# Pairing a minibinder with a strand of a bacterial universal stress protein

This site on a bacterial universal stress protein poses a mixed chemical problem. A β-strand offers backbone groups that need hydrogen-bond partners, while the surrounding side chains range from oily to aromatic to charged. A 70-residue minibinder has to accommodate all of them in one pose. Every structure and binding effect described here is computed, and none is measured.

Target sequence: MYKRILVPIDLQQDDRARRLGLNRAVELCRFYHAKLFALTVVPDMGMPIVAHYFPEDAGDKIVAEAETMLHEMVDSYIPDDIEVQHLVAQGSIYRRILRMAEKVDADLIVMPAHRMKLQDYLLGSNTAKVVRHAPCSVLVVRCDNDDCYELYEQNG

Starting binder: MRVKVRARKRPDGSLEVDVTVEPPGSPIEFDLFLPLKPDEVEASFLIPEGYVAEVEREGDFVVVRVRRLQ

Computed backbone of the complex, before any changes:
């Protein structure tokens, strides 16, 4: 059914919440013999004063560090029998997720759990925007009441 | 247990839904958002024993909510 599964990974997220999404994505990849696309998005610093303090190539160093961290995490958590492609993007989190899903022709995006209420507008802002605009199916993996975390939402 | 959901928008605007159940899957609650475009969607996913699936339309999406049976 699903053949190309995109899982966005917040490198600063709590490890338990990150594993819920990854474990579900891995299970689906095994069941459907799908390829896994592991994506981390480096958010824009955004503020002019922050840009003033970074050297000209600071963006390249941040992306390179994110790629290194992503590789280490994938090696630690993803079984060797899963075909995985590592992806790093920089910019608007939800827009880069959507663009990458299109670019790799993903048929499923796996998002980790958010704090959710009875109404749909209480999804985290990035997850809500991905769900609203996705060109493919979106799976939101829920946690127990004690374990729900928002993807990329700690920046407020 | 795998659940296959096929949903189609009828000409009168109502939703036609077919559900099929297959071998067991992961014991995790989730929401699956399926874009209803053009007006038909089909999905297959795993549900463990002791879980139920509810299907509803939310705008341009079919949402499958999988929850632990109380």
């Amino acid at each position: 059914m699903y053949k190309r599964i995109l899982v966005p990974i917040d490198l600063q997220q709590d490890d338990r919440a990150r594993r819920l999404g990854l474990n579900r994505a891995v299970e689906l990849c095994r069941f459907y013999h799908a390829k896994l696309f592991a994506l981390t998005v480096v958010p824009d610093m955004g503020m002019p004063i922050v840009a003033h303090y970074f050297p000209e190539d600071a963006g390249d160093k941040i992306v390179a560090e994110a790629e290194t961290m992503l590789h280490e995490m994938v090696d630690s958590y993803i079984p060797d029998d899963i075909e995985v492609q590592h992806l790093v993007a920089q910019g608007s989190i939800y827009r880069r997720i959507l663009r990458m899903a299109e670019k790799v022709d993903a048929d499923l995006i796996v998002m980790p759990a958010h704090r959710m209420k009875l109404q749909d507008y209480l999804l985290g802002s990035n997850t809500a925007k991905v769900v609203r605009h996705a060109p493919c199916s979106v799976l939101v993996v829920r946690c127990d009441n004690d374990d729900c975390y928002e993807l990329y939402e700690q920046n407020g | 247990m795998r659940v296959k959901v096929r949903a189609r928008k009828r000409p009168d605007g109502s939703l036609e839904v077919d559900v099929t159940v297959e071998p067991p899957g992961s014991p995790i609650e989730f929401d699956l958002f399926l874009p209803l475009k053009p007006d038909e969607v089909e999905a297959s996913f795993l549900i463990p024993e002791g879980y139920v699936a509810e299907v509803e339309r939310e705008g341009d999406f079919v949402v499958v909510r999988v929850r632990r049976l109380q």

Initially, binder Glu29, Asp31 and Phe33 pair through their backbones with target Arg142, Val140 and Val138, while binder Arg2 and Leu46 rest against helical target Phe31. Each variant is compared with the template, the best design up to that point.

## The paired strand and the N-terminal strand

The first variant combines p.Asp31Glu and p.Ser44Glu, and it ranks lower than the starting design. In the template, binder Asp31 pairs with target Val140, and the backbone of Ser44, in strand 4, hydrogen-bonds to target Tyr32. Glutamate could make the same backbone bonds, but the variant has no reliable pose to show what goes amiss.

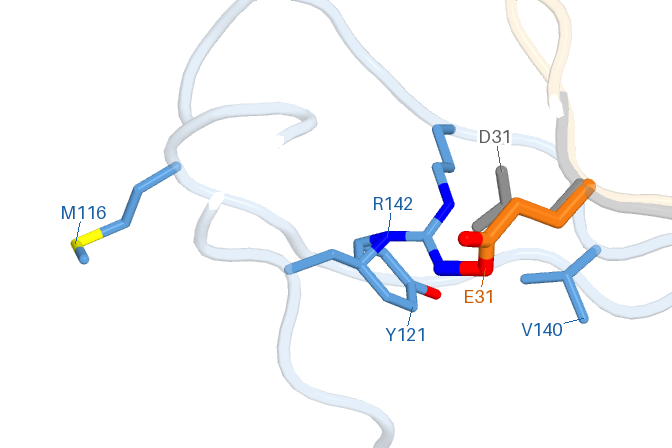
The p.Asp31Glu site near target Met116, Tyr121, Val140 and Arg142, with the old side chain gray, the new one orange and target residues blue, as in all close-ups. Dashes in these pictures mark polar contacts in a single prediction; only those that persist from model to model count as bonds in the text.

With p.Val3Ile and p.Lys4Glu in strand 1, predicted affinity rises, and this variant becomes the template. Neither old residue has a steady contact, whereas Ile3 packs against target Leu28 and Glu4 grazes target Tyr32. Isoleucine's extra carbon plausibly helps it reach the leucine, though the whole pose also shifts. Binder Met1 gains target Arg24 and Glu27, and the Pro27 backbone bonds to that arginine. Binder Phe30, Ser44 and Leu46 let go of target Arg24, Tyr32 and Phe31, respectively.

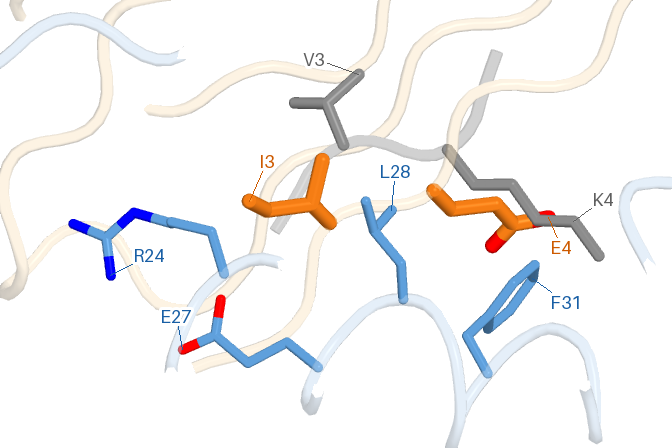
Mutations p.Val3Ile and p.Lys4Glu near target Arg24, Glu27, Leu28 and Phe31, with the old binder laid onto the new pose.

A variant carrying p.Arg2Lys, p.Thr20Ile, p.Asp31Leu and p.Pro35Ile ranks far lower. Binder Thr20 has no regular contact, but Arg2, Asp31 and Pro35 engage target Phe31, Val140 and Cys136, respectively. No dependable pose emerges, and the loss cannot be assigned to any one mutation.

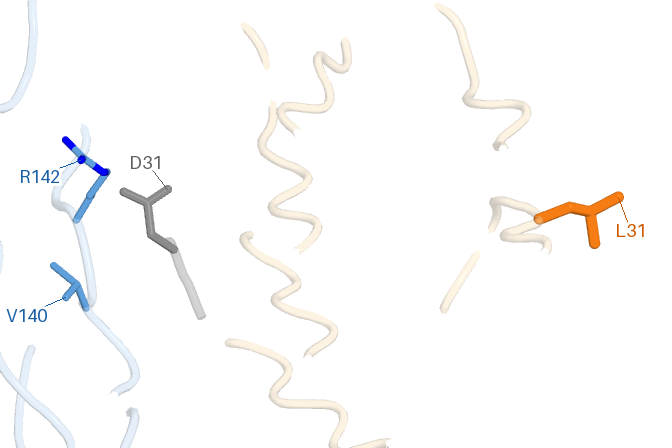
The p.Asp31Leu site beside target Val140 and Arg142, with the variant laid onto the earlier pose.

## The binder's periphery and the ends of the pairing

Predicted binding is much stronger with p.Pro38Gly, p.Asp39Glu, p.Leu46His and p.Val52Glu, and all four enter the template. Positions 38 and 39 lie in a loop, 46 in strand 4 and 52 in strand 5. None touches the target steadily before or after, so contacts do not explain the gain. An effect on the binder's own fold is possible.

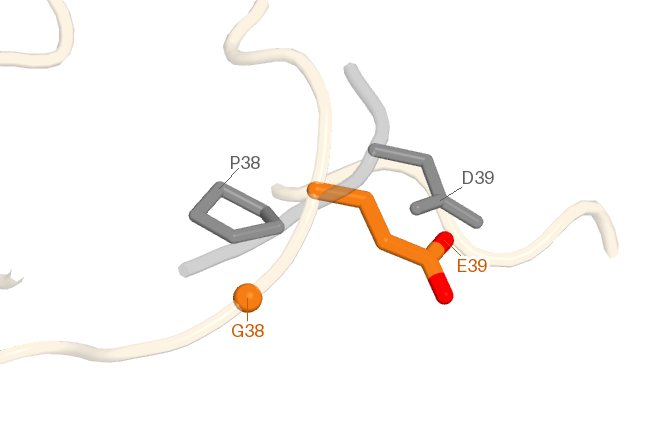
Mutations p.Pro38Gly and p.Asp39Glu, with the old binder laid onto the new pose and no target residue close enough to draw.

Pairing p.Glu29Ser with p.Leu34Tyr makes predicted affinity fall sharply. In the template, binder Glu29 forms a salt bridge with target Arg115 and both pairs with and packs against Arg142, despite sitting near acidic Asp144. Binder Leu34 only brushes target Ser137. Serine lacks the charge and reach for that bridge, but with the pose uncertain, the bulky tyrosine remains a suspect too.

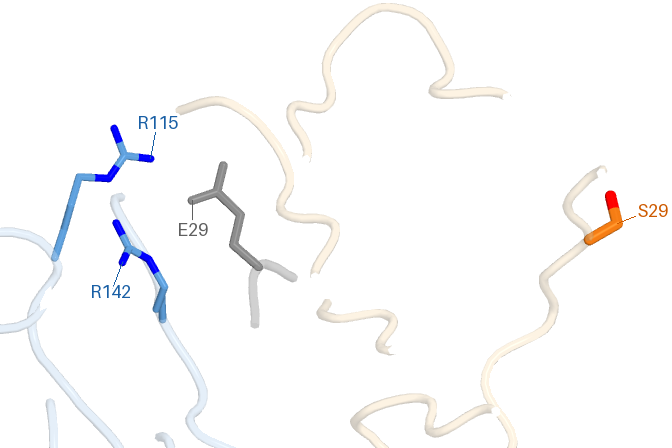
The p.Glu29Ser site near target Arg115 and Arg142, with the variant laid onto the earlier pose.

The variant with p.Glu4Asp and p.Val17Leu ranks higher, and both mutations are carried forward. Binder Glu4 lies against the target's Met1, whereas the shorter Asp4 hydrogen-bonds to target Tyr32, suggesting a better-placed carboxylate. The binder's own Met1 gains a backbone bond with target Glu27, while Phe61 leaves target Arg132. Position 17, in strand 2, has no steady contact either way, although an indirect contribution is possible.

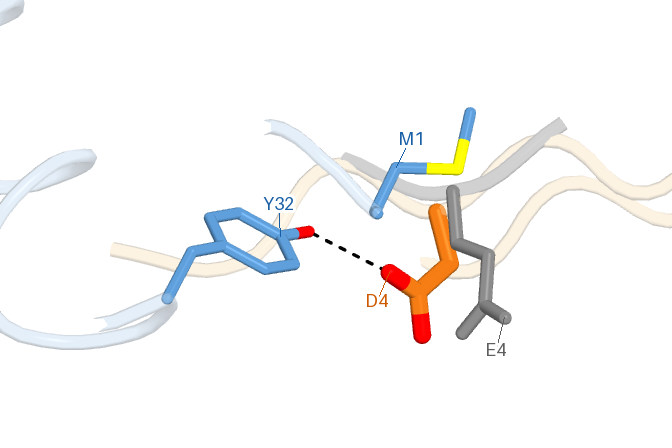
The p.Glu4Asp mutation beside target Met1 and Tyr32.

## The surface from target Leu139 to the helix

With p.Phe30His and p.Arg67Tyr, predicted binding is much weaker. Histidine still meets target Leu139, but is more polar than phenylalanine and probably suits it less well. Tyr67, in strand 6, removes a positive charge near target Arg142 yet scarcely touches it. Binder Val66 gains a backbone bond to that arginine, while Met1 and Pro27 lose their bonds to target Glu27 and Arg24.

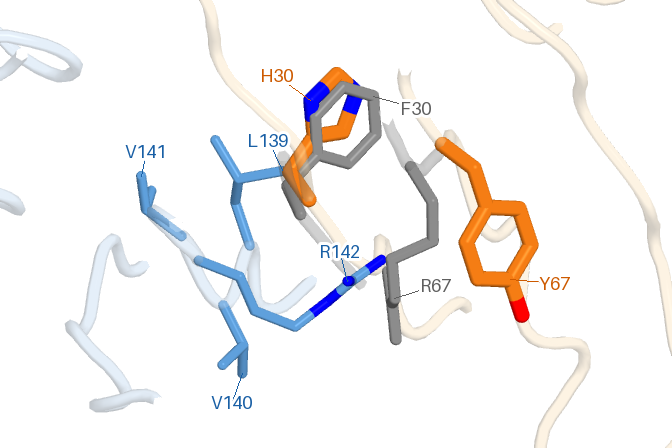
Mutations p.Phe30His and p.Arg67Tyr near target Leu139, Val140, Val141 and Arg142.

Combining p.Arg2Met with p.Ile28Tyr puts the design far lower in rank. Locally it looks richer: binder Met2 keeps target Phe31 and adds Tyr32, while Tyr28, in a loop, adds a hydrogen bond to the existing packing on target Arg24. Binder Glu29 and Phe61 also gain contacts. However, the Met1 backbone bond, Ile3 packing and Asp4 hydrogen bond all disappear, which suggests that the N-terminal segment is unseated.

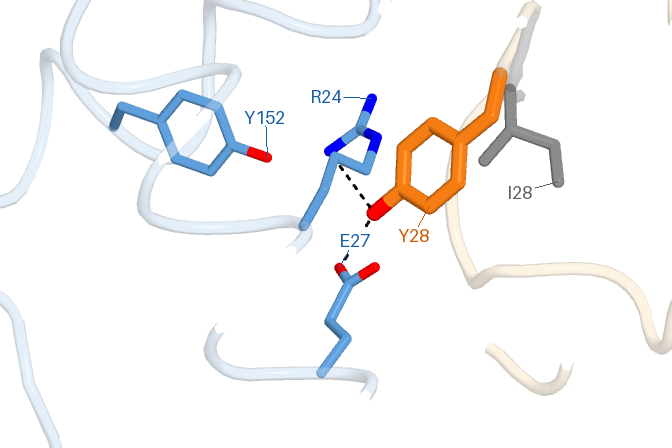
The p.Ile28Tyr mutation near target Arg24, Glu27 and Tyr152.

Predicted affinity falls steeply with p.Arg2Ile and p.Phe33Asp. In the template, binder Arg2 lies on target Phe31, and the Phe33 ring packs against target Val131 and Val140. Putting a carboxylate among those valines is likely to be costly, though the variant cannot be placed with confidence and the two mutations are not separated.

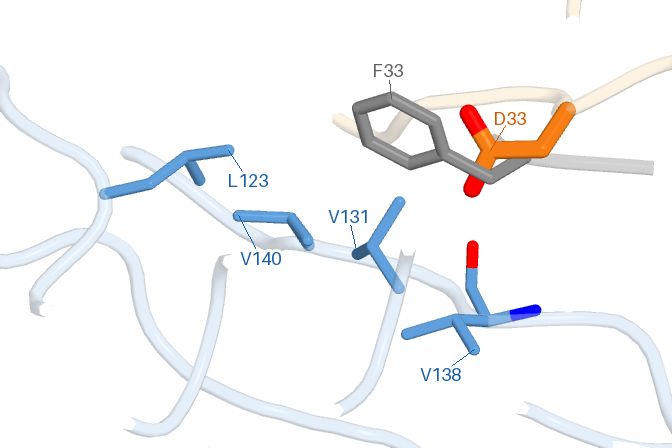
The p.Phe33Asp site near target Leu123, Val131, Val138 and Val140, with the variant laid onto the earlier pose.

Together, p.Glu22Lys, p.Leu32Met, p.Phe33Tyr and p.Leu34Ile leave the ranking essentially unchanged, so the template stays. Binder position 22 gives up a faint contact with target Phe31. Met32 still packs on target Leu139, Tyr33 retains the valine contacts and backbone pairing, and Ile34 still skims target Ser137. This strand appears to tolerate substitutions that preserve hydrophobic or aromatic character.

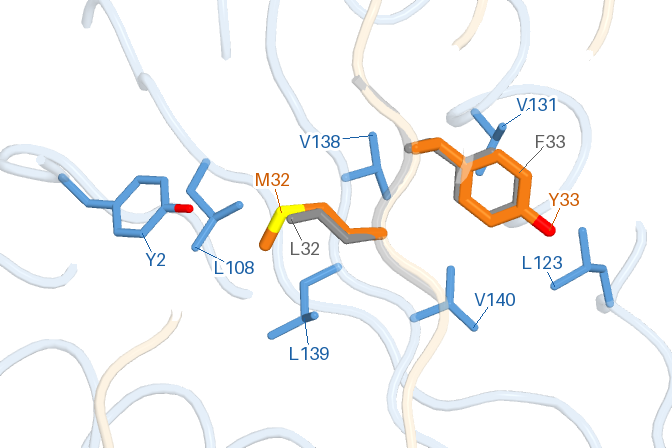
Mutations p.Phe33Tyr and p.Leu32Met among target Tyr2, Leu108, Leu123, Val131, Val138, Leu139 and Val140.

## The N-terminus, the loops and the neighboring strand positions

The variant bearing p.Met1Ala and p.Pro35His ranks much lower. Binder Met1 packs across target Arg24, Glu27 and Leu28 and bonds to the Glu27 backbone, whereas the small alanine makes only glancing contacts. His35 exchanges proline's packing on target Cys136 and Ser137 for a hydrogen bond to the Ala134 backbone. Lost packing at either site could be responsible.

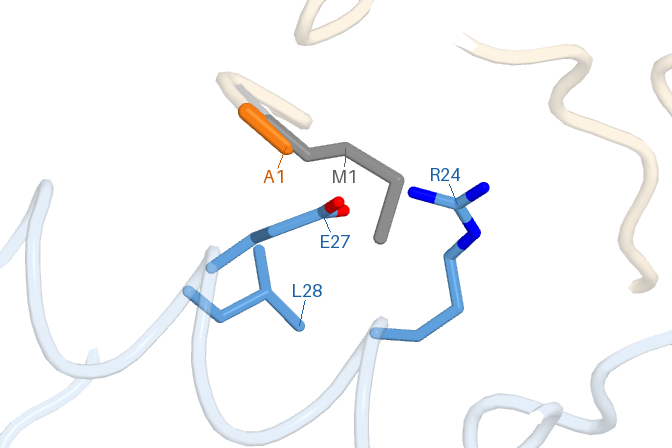
The p.Met1Ala mutation beside target Arg24, Glu27 and Leu28.

For p.Pro24Ala with p.Phe30Leu, predicted binding is weaker. Both positions keep their partners, target Glu27 and Leu139, but binder Ile3 loses target Leu28 as Phe61 regains Arg132. A more flexible loop or a smaller side chain at position 30 may loosen the fit, though the contacts do not settle this.

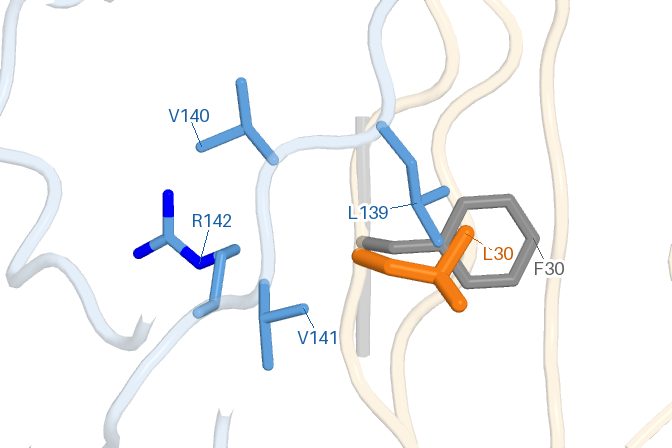
The p.Phe30Leu mutation near target Leu139, Val140, Val141 and Arg142.

When p.Asp4Lys accompanies p.Asp31Glu, predicted affinity falls a long way. Binder Glu31 preserves both the pairing with target Val140 and aspartate's salt bridge to Arg142. Lys4, however, loses the hydrogen bond to target Tyr32, and binder Met1 and Ile3 both leave target Leu28. That points toward the charge reversal, although p.Asp31Glu also appears in an earlier lower-ranking variant and cannot be cleared.

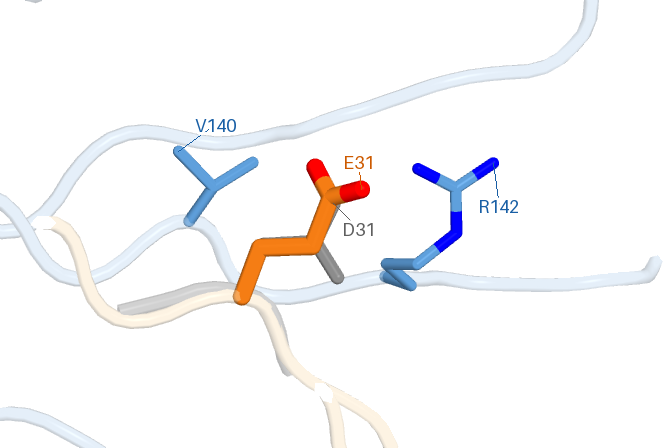
The p.Asp31Glu mutation beside target Val140 and Arg142.

The combination of p.Phe33Met and p.Pro35Phe ranks far lower. It replaces the ring against target Val131 and Val140 with a flexible chain, and the compact proline against target Cys136 and Ser137 with a bulky ring. Hydrophobicity alone seems insufficient, but without a trustworthy pose any argument from shape is tentative.

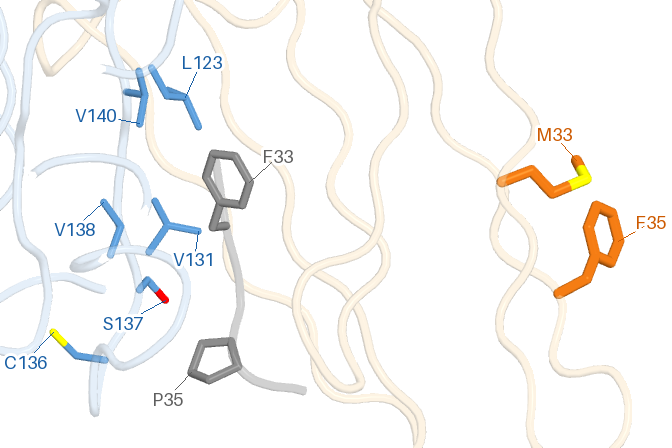
Mutations p.Phe33Met and p.Pro35Phe near target Leu123, Val131, Cys136, Ser137, Val138 and Val140, with the variant laid onto the earlier pose.

Two loop mutations, p.Pro24Trp and p.Pro27Lys, give weaker predicted binding. Binder Trp24 packs on target Arg30 and Phe31 instead of Glu27, while Lys27 loses the backbone bond to target Arg24 and hardly reaches it. Binder Ser26 gains a hydrogen bond to target Glu27, but Arg65 ends up near the like charge of target Arg142. The prolines may help hold this loop in shape.

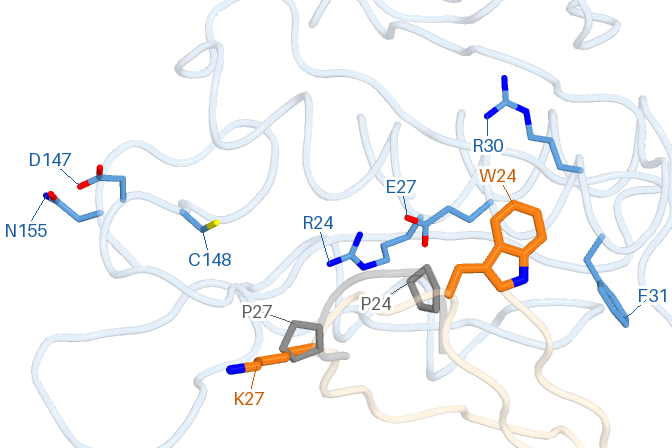
Mutations p.Pro24Trp and p.Pro27Lys near target Arg24, Glu27, Arg30 and Phe31.

With p.Arg2Phe and p.Phe33Tyr, predicted affinity falls markedly. Both positions keep their contacts, yet the binder's Met1 backbone bond to target Glu27, Ile3 packing on Leu28 and Asp4 bond to Tyr32 vanish. Tyr33 is tolerated in an earlier combination, and the same losses accompany p.Arg2Met, so replacing Arg2 is the likelier cause.

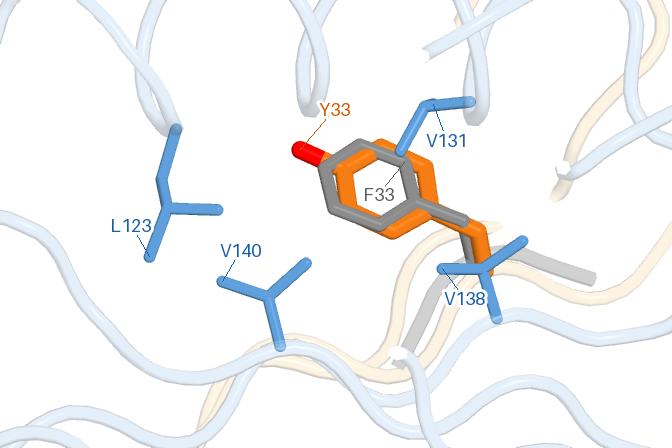
The p.Phe33Tyr mutation among target Leu123, Val131, Val138 and Val140.

## The interface as a whole

The best design carries p.Val3Ile, p.Lys4Asp, p.Val17Leu, p.Pro38Gly, p.Asp39Glu, p.Leu46His and p.Val52Glu. It ranks far higher than the start, and its interface is predicted with confidence.

Final binder: MRIDVRARKRPDGSLELDVTVEPPGSPIEFDLFLPLKGEEVEASFHIPEGYEAEVEREGDFVVVRVRRLQ

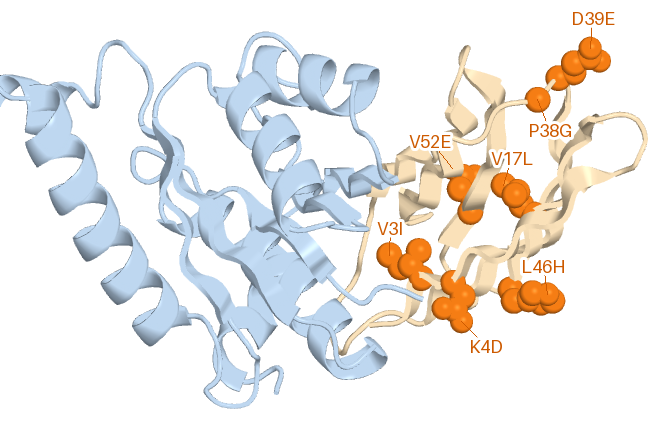
The whole final complex, with the target pale blue, the binder pale orange and side chains that differ from the start as orange spheres.

The predictions favor a binder strand paired with target Val138, Val140 and Arg142. Along it, they favor acids at binder positions 29 and 31 near the target's arginines, phenylalanine at 30 and leucine or methionine at 32 against target Leu139, and an aromatic ring at 33 against target Val131 and Val140. Pro35 finishes this stretch against target Cys136 and Ser137.

On the helix, they favor a long, nonpolar binder Met1 and a branched Ile3 against target Leu28, Arg2 on target Phe31, and a short acid at position 4 for target Tyr32. Binder Pro24 and Pro27 meet target Glu27 and Arg24. The peripheral mutations are worth keeping as a group, although their predicted benefit is unexplained.

Because every variant combines mutations, these preferences remain inferences. The predictions argue against replacing Arg2 or the interface prolines, shortening Met1, and placing a positive charge at 4, a polar ring at 30 or an acid at 33. They also discourage gaining a local contact at the expense of the N-terminal segment's hold on the target helix.